# A nanobody against a charged helical face of a phage holin

The site on this phage holin from Holdemania posed a problem of mixed chemistry. One helical stretch presented a cluster of aspartates and glutamates, with lysines nearby and leucines scattered between the charges and along the C-terminal tail. A binder had to cover nonpolar surface while offering partners to the charged groups it shielded from water.

Target sequence: MLEFISTHIMEFGWTCIVGILAMLYKTIQKNFKKVLADNQNMKFGVQAVLHDRLIQKCTYIIQRGHVTTDDLDELEELNKPYKALGGNGTVKTALEKVKQLPLK

Starting nanobody sequence: QVQLQESGGGLVQAGDSLRLSCAASGRSLGYYAVGWFRQAPGKEREFVAGISLSGRRTHYADFVKGRFTISRDNVKNTVYLQMNSLKPEDTAVYYCAAMSWSGDYDTEDDYDYWGQGTQVTVSS

The two are predicted to dock like this:
């Protein structure tokens, strides 16, 4: 009788511990997936802002008809993280046009 | 297309100073960021210093520790590396290089144009 009760209490206790660990694991997995999704959204958001800023700045410089070394430094500082985040060729084309302008 | 030529290398004693020059032709260096690299015998080429297109931003390797100064003069179309407090470990062939866009100053693959190098030898 006591051995049977003792054995079943230990099995029940172990099952509860496994169940708690399983719930904790699922909670950690869910939070980790959310962190990954938030990181991806931030990457795309930053990439979109950099794209817009780069195109605006290139368009202005092209309309002005000349480029300065300060302009080129500023474009380089924006384009470096943009490329690292997987930026596209539309910005590259605009930057090449800027480099064809007279340097003042 | 820009062509680069280094000058100012030579044999000096430890503690001496030396100024390297990187003269460009074919196009203005104002379109390029410029870096200095060095290669000691039997070693891989390593970054020394870099300077932005306007000259307002500079980058240095950790081993420089304030001993070297990079500068540029776009009127003379030249970049300089002032090397002070030279050590025998600084003995190497020094190269200047130019990159068009959006690279890391310390990554040699990002540089499109290279000079032929100038030898710097520092004796103890």
């Amino acid at each position: 009788m006591l051995e049977f009760i003792s054995t079943h209490i230990m099995e029940f206790g172990w099952t509860c511990i496994v169940g708690i660990l399983a719930m904790l694991y699922k909670t950690i997995q869910k939070n980790f997936k959310k962190v990954l999704a938030d990181n991806q959204n931030m990457k795309f958001g930053v990439q979109a802002v950099l794209h817009d800023r780069l195109i605006q700045k290139c368009t202005y410089i092209i309309q002005r008809g000349h480029v300065t070394t300060d302009d080129l430094d500023e474009l380089e500082e924006l384009n470096k993280p943009y490329k690292a985040l997987g930026g596209n060729g539309t910005v590259k084309t605009a930057l090449e046009k800027v480099k064809q302008l007279p340097l003042k | 297309q820009v062509q680069l030529q280094e000058s100012g290398g030579g044999l000096v004693q430890a503690g001496d100073s030396l100024r390297l020059s990187c003269a460009a032709s074919g196009r203005s260096l104002g379109y390029y960021a410029v870096g200095w690299f060095r290669q000691a015998p039997g070693k891989e080429r390593e970054f020394v210093a870099g300077i932005s297109l306007s000259g307002r931003r500079t980058h240095y390797a950790d081993f420089v520790k304030g001993r070297f100064t990079i500068s540029r003069d776009n009127v003379k179309n030249t970049v300089y590396l002032q090397m002070n407090s030279l050590k025998p470990e600084d003995t190497a062939v020094y190269y200047c290089a130019a990159m068009s866009w959006s690279g890391d100053y310390d990554t040699e693959d990002d540089y499109d144009y290279w000079g032929q190098g100038t030898q710097v030898t520092v004796s103890s």

All structures were computed, and every statement about binding is a prediction from the scoring of a modelled interface, not a measurement. Residues are numbered sequentially along each chain, not by an antibody scheme.

In the starting model, the binder's CDR2 loop faced the acidic cluster. Its Ser52, Leu53 and Ser54 hydrogen-bonded to target Asp73, while its Arg56 and Arg57 formed salt bridges with target Asp70 and Glu77. In CDR1, Arg27 and Tyr31 held the target's tail between Lys99 and Leu103. In CDR3, Trp101 lay against target Leu95 and Lys99, Ser102 bonded to target Asn79, and Asp104 paired with target Lys80. This design served as the first lead.

## The CDR3 flank and the acidic helix

Variant 1, with isoleucine in place of binder Thr107, came out level with the starting design in the prediction. Neither side chain made lasting contact with the target, so exchanging a hydroxyl for more hydrocarbon probably had little to act on. The substitution was not kept.

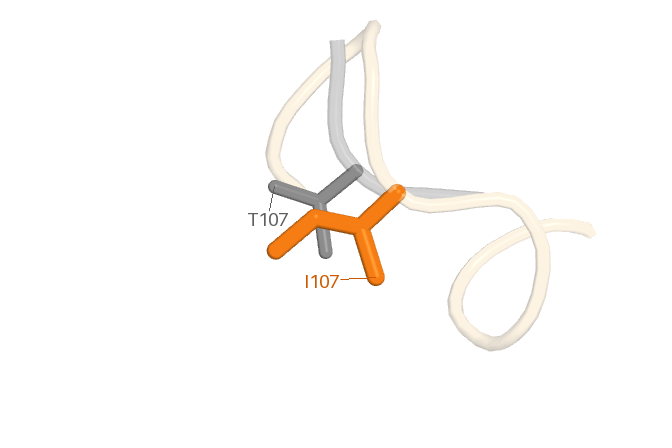
Isoleucine in place of Thr107, with the old side chain gray and the new one orange; target residues, blue in the close-ups, were too distant to be drawn here. The close-ups each come from a single predicted structure, whose polar contacts are dashed; a bond that most other predictions lack is treated as absent in the text.

Variant 2 put lysine in place of Arg56 and threonine in place of Ser102, and the modelled interaction got stronger. Lys56 preserved the salt bridge to target Asp70. Thr102 left target Asn79, rested against target Glu76 and bonded to it through the backbone, while binder Tyr31 lost a backbone hydrogen bond to target Lys99. The added methyl group may have improved the fit against the helix, although this variant could not separate the two substitutions. Both were carried forward.

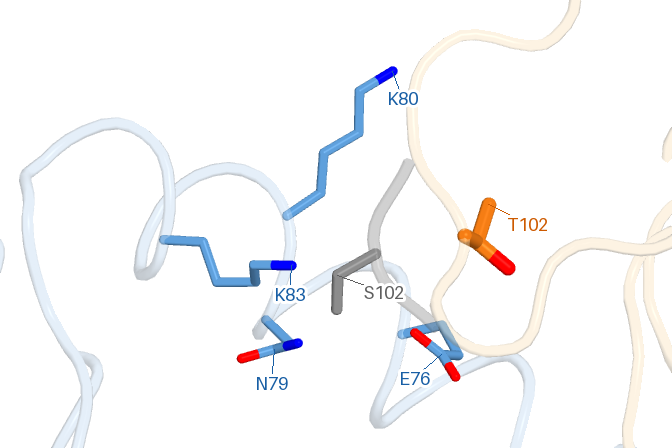
Threonine in place of Ser102, beside target Glu76, Asn79, Lys80 and Lys83.

Variant 3, carrying proline in place of Gly30 and glutamine in place of Ser54, came out far behind in the prediction and was dropped. In the current lead, Gly30 only grazed the target, whereas Ser54 touched target Thr69 and held target Asp73 through both side chain and backbone. The variant could not be placed reliably, so its contacts were unknown. Proline might have strained CDR1, or glutamine might have been too long for the serine's niche.

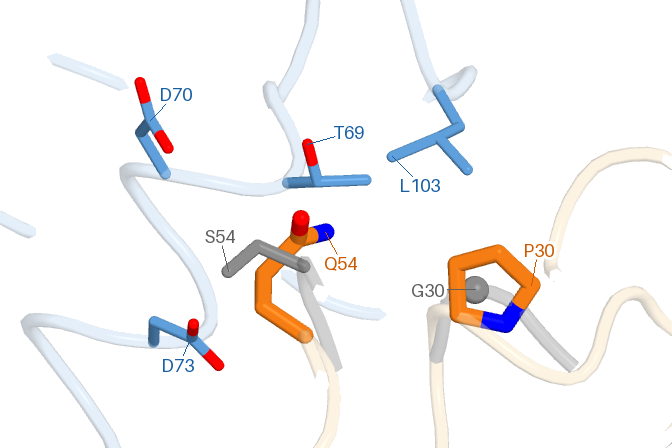
Glutamine in place of Ser54 and proline in place of Gly30, with target Thr69, Asp70, Asp73 and Leu103.

## Around target Leu72 and Glu76

Variant 4 combined phenylalanine in place of Leu53, phenylalanine in place of Trp101 and glycine in place of Asp109, a set predicted to be advantageous. Where Leu53 had leaned only on target Leu72, Phe53 spread over target Thr69, Leu72, Asp73 and Glu76. Phe101 covered less than the tryptophan, retaining only target Glu96, and binder position 109 had no stable contact before or after.

Elsewhere, binder Tyr105 engaged target Glu76 and binder Tyr31 recovered its bond to target Lys99, while two CDR3 backbone hydrogen bonds disappeared. The gain could not be assigned to any one substitution. All three entered the current lead.

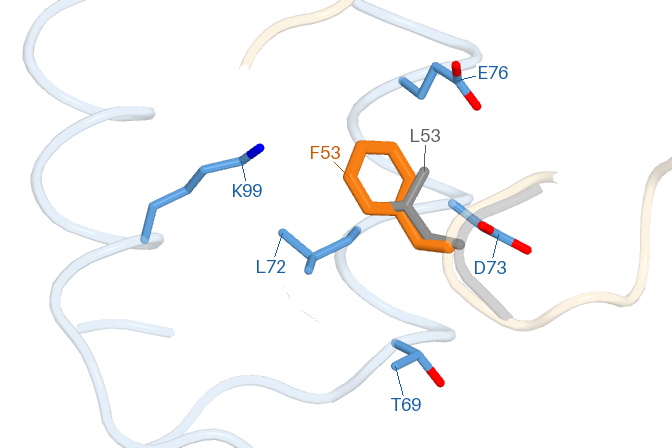
Phenylalanine in place of Leu53, with target Thr69, Leu72, Asp73, Glu76 and Lys99.

Leucine in place of Tyr105, in variant 5, was predicted to be harmful. The tyrosine had lain against target Glu76 and hydrogen-bonded to it, but the shorter leucine, which has no hydroxyl, found no lasting partner. New backbone bonds from binder Thr102 and Gly103 to that glutamate, and a contact between binder Phe101 and target Leu75, apparently did not compensate. Tyrosine stayed.

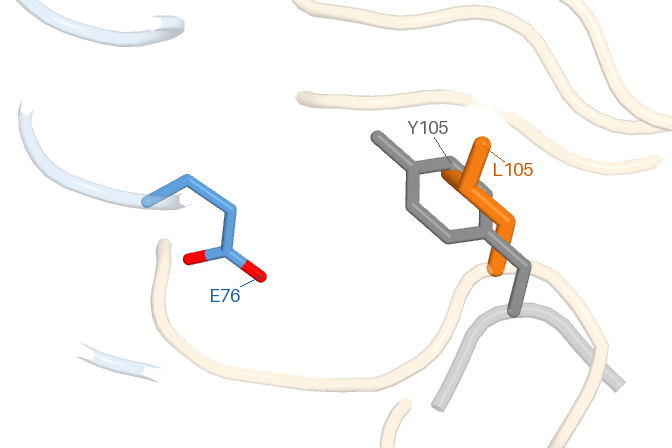
Leucine in place of Tyr105, near target Glu76.

With valine in place of Phe53 and tryptophan in place of Phe101, variant 6 was far inferior by the score and was set aside. Val53 still reached target Thr69 and Leu72 but no longer covered Asp73 and Glu76. Trp101 returned to target Leu95 and Lys99, and binder Tyr105 lost its packing against target Glu76. The branched valine or the bulkier indole may have shifted how the loops sat, but their effects were not separated.

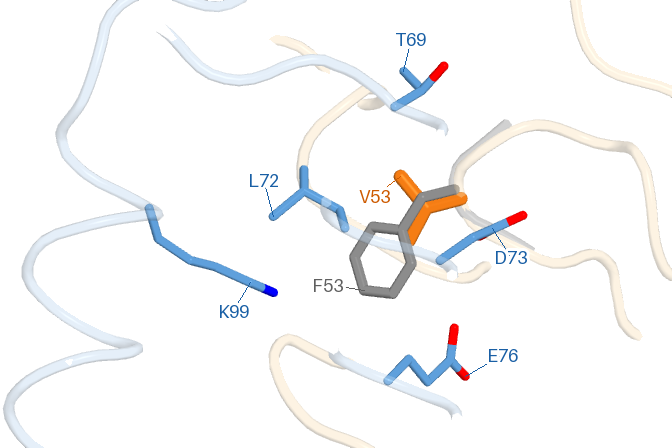
Valine in place of Phe53, with target Thr69, Leu72, Asp73, Glu76 and Lys99.

## Target Asp73 and its neighbours

Variant 7 introduced histidine in place of Ser52, glutamate in place of Gly103 and threonine in place of Asp104, and was predicted to be severely damaging. In the current lead, Ser52 bonded to target Asp73, Gly103 brushed target Lys80, and Asp104 formed a salt bridge with that lysine. No dependable binding geometry emerged for the variant. Crowding by histidine, a new negative charge near the acidic helix and removal of the salt bridge were all plausible causes. None of the substitutions was retained.

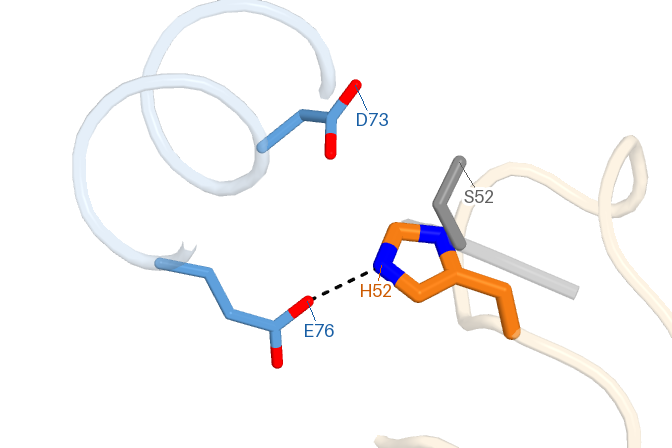
Histidine in place of Ser52, beside target Asp73 and Glu76.

Variant 8 had leucine in place of Arg27, arginine in place of Lys56 and methionine in place of Tyr105, and the modelled interaction got weaker. Leu27 could not supply arginine's hydrogen bond to the backbone of target Lys99, and Met105 did not reproduce tyrosine's hold on target Glu76. Arg56 kept the salt bridge to target Asp70, which made the other two substitutions the likelier causes. The current lead stood.

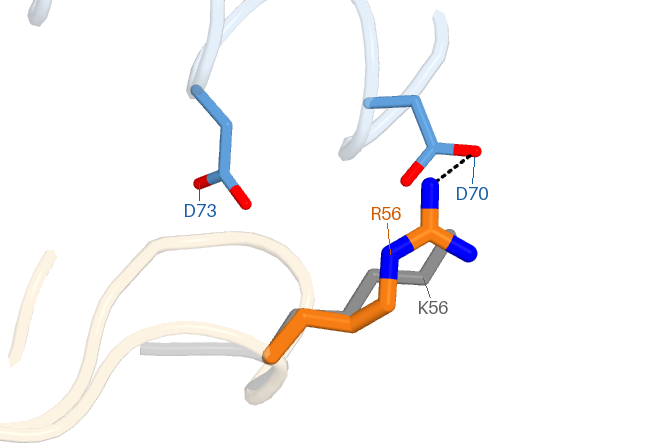
Arginine in place of Lys56, with target Asp70 and Asp73.

Alanine in place of Phe53, in variant 9, was predicted to be tolerated, with no gain to carry forward. Ala53 kept the contact with target Leu72 and the backbone bond to target Asp73. The ring's wider coverage vanished, as did binder Tyr31's bond to target Lys99 and binder Tyr105's contacts with target Glu76, while binder Thr102 gained a contact with target Asn79. The ring therefore seemed dispensable. Because Tyr105 disengaged here at no net cost, its lost contacts might not have been the whole explanation for variant 5.

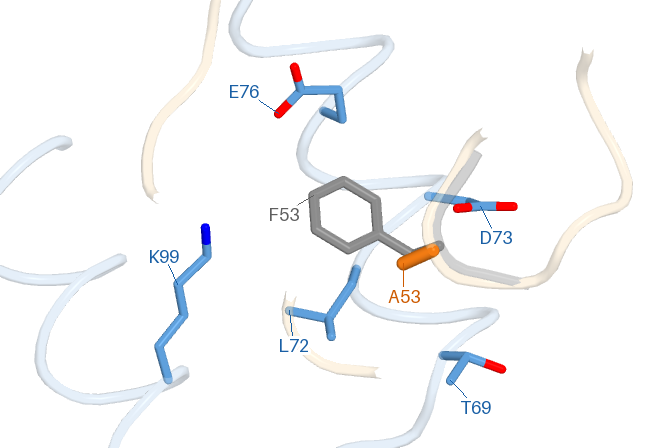
Alanine in place of Phe53, with target Thr69, Leu72, Asp73, Glu76 and Lys99.

Variant 10, with glycine in place of Ser54, left the modelled interaction about as strong as before and was not adopted. The hydroxyl's bond to target Asp73 and the contact with target Thr69 were gone, but the backbone bond to Asp73 survived. Binder Lys56 switched its salt bridge from target Asp70 to Glu77. As at position 53, the main chain appeared to supply the more important contact.

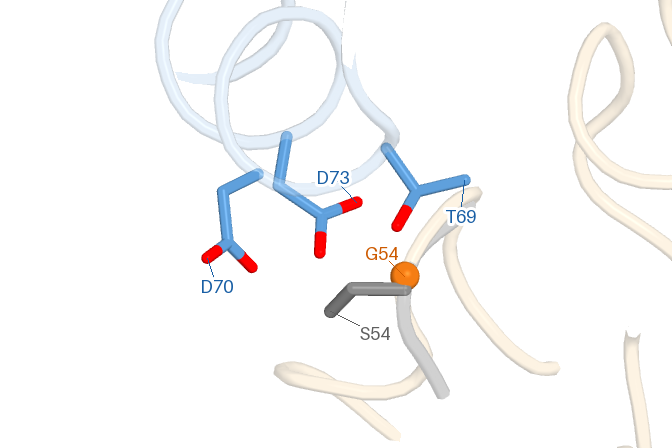
Glycine in place of Ser54, near target Thr69, Asp70 and Asp73.

Glutamate in place of Ser52, glycine in place of Ser54 and proline in place of Phe101 put variant 11 far behind in the prediction. The model gave no trustworthy arrangement of the complex, and the variant was discarded. Since Gly54 alone had been tolerated, suspicion fell on the other two substitutions or on the combination. Glu52 would have brought a negative charge to where serine bonded to target Asp73, and Pro101 would have constrained CDR3 while removing the aromatic ring that lay on target Glu96.

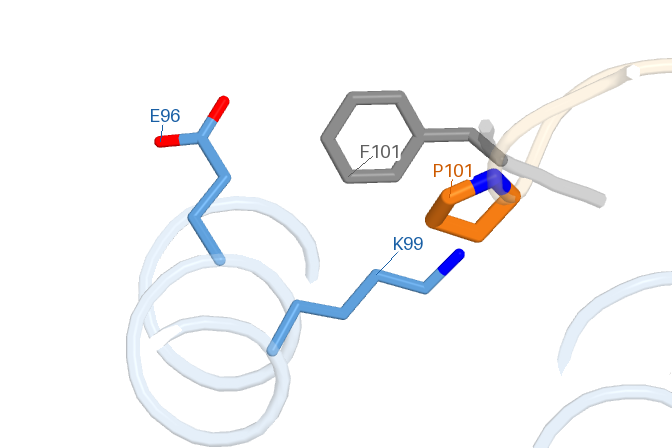
Proline in place of Phe101, with the variant laid onto the earlier design's pose beside target Glu96 and Lys99.

## The charged rim

Variant 12 placed histidine in place of Lys56 and tryptophan in place of Asp104, and it was inferior by the score. His56 only skimmed target Asp70 and Asp73, and Trp104 rested against target Lys80 with no charge to offer. Two salt bridges had thus been lost, and a mostly neutral imidazole and an indole were presumably poor replacements. The share of each was unknown, and neither was kept.

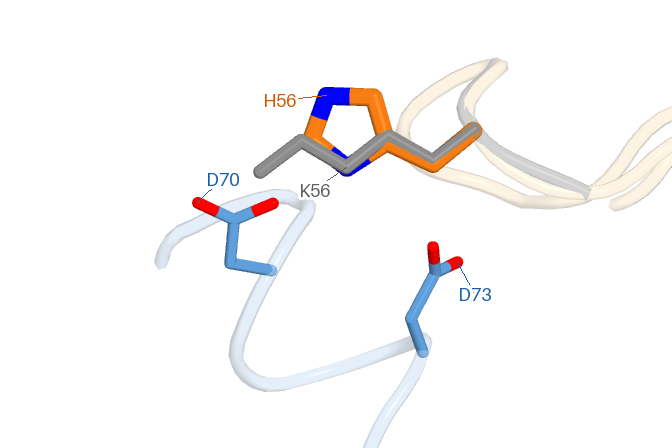
Histidine in place of Lys56, with target Asp70 and Asp73.

With lysine in place of Phe53, in variant 13, the modelled interaction got weaker, so phenylalanine remained. Lys53 kept the contact with target Leu72 and the backbone bond to target Asp73, but formed no salt bridge despite the surrounding acids. The lost contacts matched those of the tolerated alanine variant, so they did not explain the difference. One possibility was the cost of partly burying an unpaired charge beside a leucine.

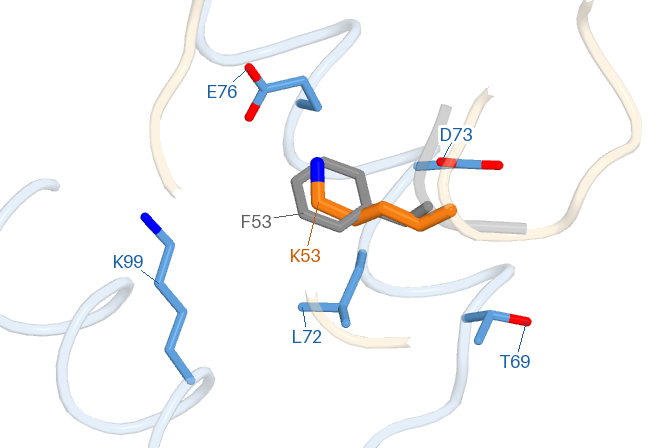
Lysine in place of Phe53, with target Thr69, Leu72, Asp73, Glu76 and Lys99.

Arginine in place of Lys56, alone in variant 14, was predicted to be harmless but no improvement, and lysine stayed. Either cation formed the salt bridge with target Asp70. Although the background had changed since variant 2, this suggested that Thr102 had supplied that earlier gain. It also supported tracing the loss in variant 8 to Leu27, Met105 or both.

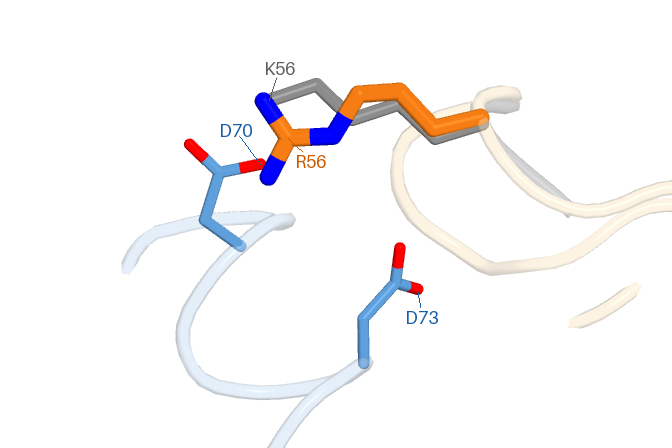
Arginine in place of Lys56, beside target Asp70 and Asp73.

Variant 15, with lysine in place of Arg57 and aspartate in place of Ser100, came out even with the current lead in the prediction. Lys57 reproduced arginine's packing and salt bridge with target Glu77. Asp100 exchanged a backbone hydrogen bond to target Lys99 for packing and a salt bridge with the same residue. The new ion pair may only have repaid the lost bond and the cost of removing water from the charges. Neither substitution went forward.

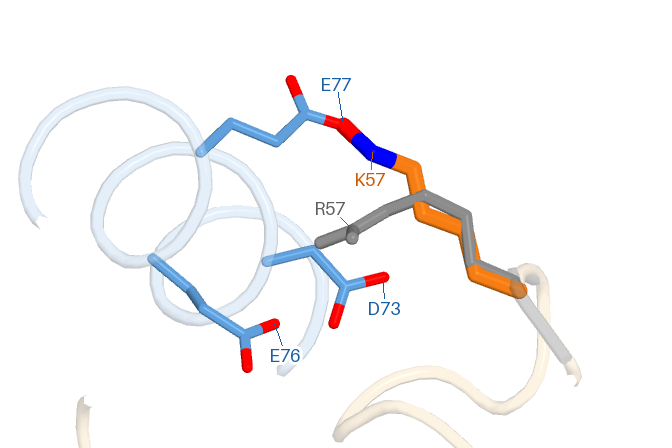
Lysine in place of Arg57, with target Asp73, Glu76 and Glu77.

## Between the target's helices

Phenylalanine in place of Thr102 brought variant 16 out ahead in the prediction. Threonine had rested only on target Glu76, whereas the ring reached target Leu72, Leu75, Glu76, Leu95 and Lys99. Neighbouring binder Phe101 also gained a contact with target Lys92. The benefit belonged to this single substitution, and probably came from burying the ring among three leucines and the hydrocarbon stems of two charged residues. It was kept.

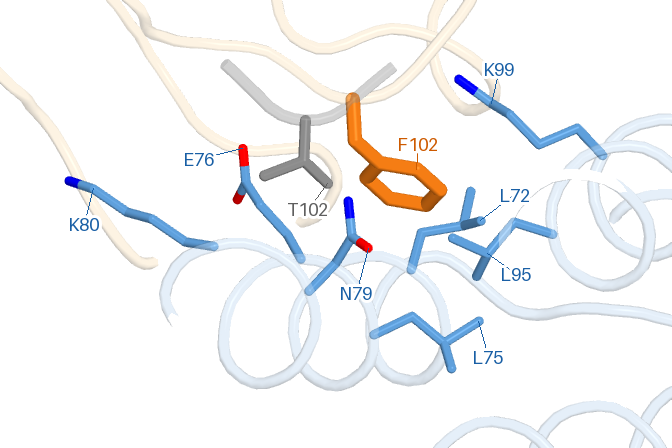
Phenylalanine in place of Thr102, among target Leu72, Leu75, Glu76, Asn79, Lys80, Leu95 and Lys99.

## The whole interface

Variant 16 was the best design overall, far superior to the start by the score and with a confidently predicted interface. It differed from the starting nanobody by Phe53, Lys56, Phe101, Phe102 and Gly109.

Final nanobody sequence: QVQLQESGGGLVQAGDSLRLSCAASGRSLGYYAVGWFRQAPGKEREFVAGISFSGKRTHYADFVKGRFTISRDNVKNTVYLQMNSLKPEDTAVYYCAAMSFFGDYDTEGDYDYWGQGTQVTVSS

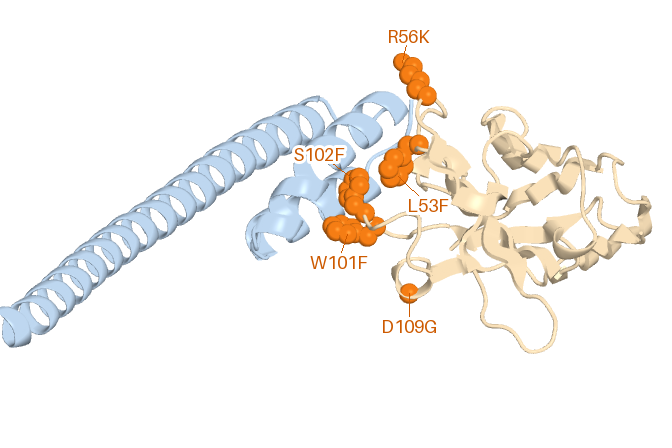
The final complex, with the target pale blue, the binder pale orange and the side chains that differ from the start shown as orange spheres.

The predictions favored a binder that filled the target's leucine patch and kept polar partners around it. The clearest gain came from phenylalanine at binder position 102. Tyrosine was preferred to leucine at 105, facing target Glu76, while phenylalanine at 101 was supported only in combination with other substitutions.

Against the acidic helix, the favored designs had serine at binder position 52 and a small residue at 54, with the CDR2 backbone bonded to target Asp73. Binder position 53 accepted phenylalanine or alanine, and positions 56 and 57 accepted lysine or arginine opposite target Asp70 and Glu77. Binder Arg27 and Tyr31 held the target's tail in every lead, though neither was tested alone. The salt bridge from binder Asp104 to target Lys80 was not among the final contacts, leaving its importance uncertain.

The predictions argued against lysine at binder position 53, and against giving up the charges at 56 and 104 together. The largest predicted losses came from combinations that enlarged Ser52 or Ser54, two of which also put proline in a binding loop, and from pairing Val53 with Trp101. Overall, the models favored compact residues at 52 and 54, cations at 56 and 57, and an aromatic ring among the target's leucines.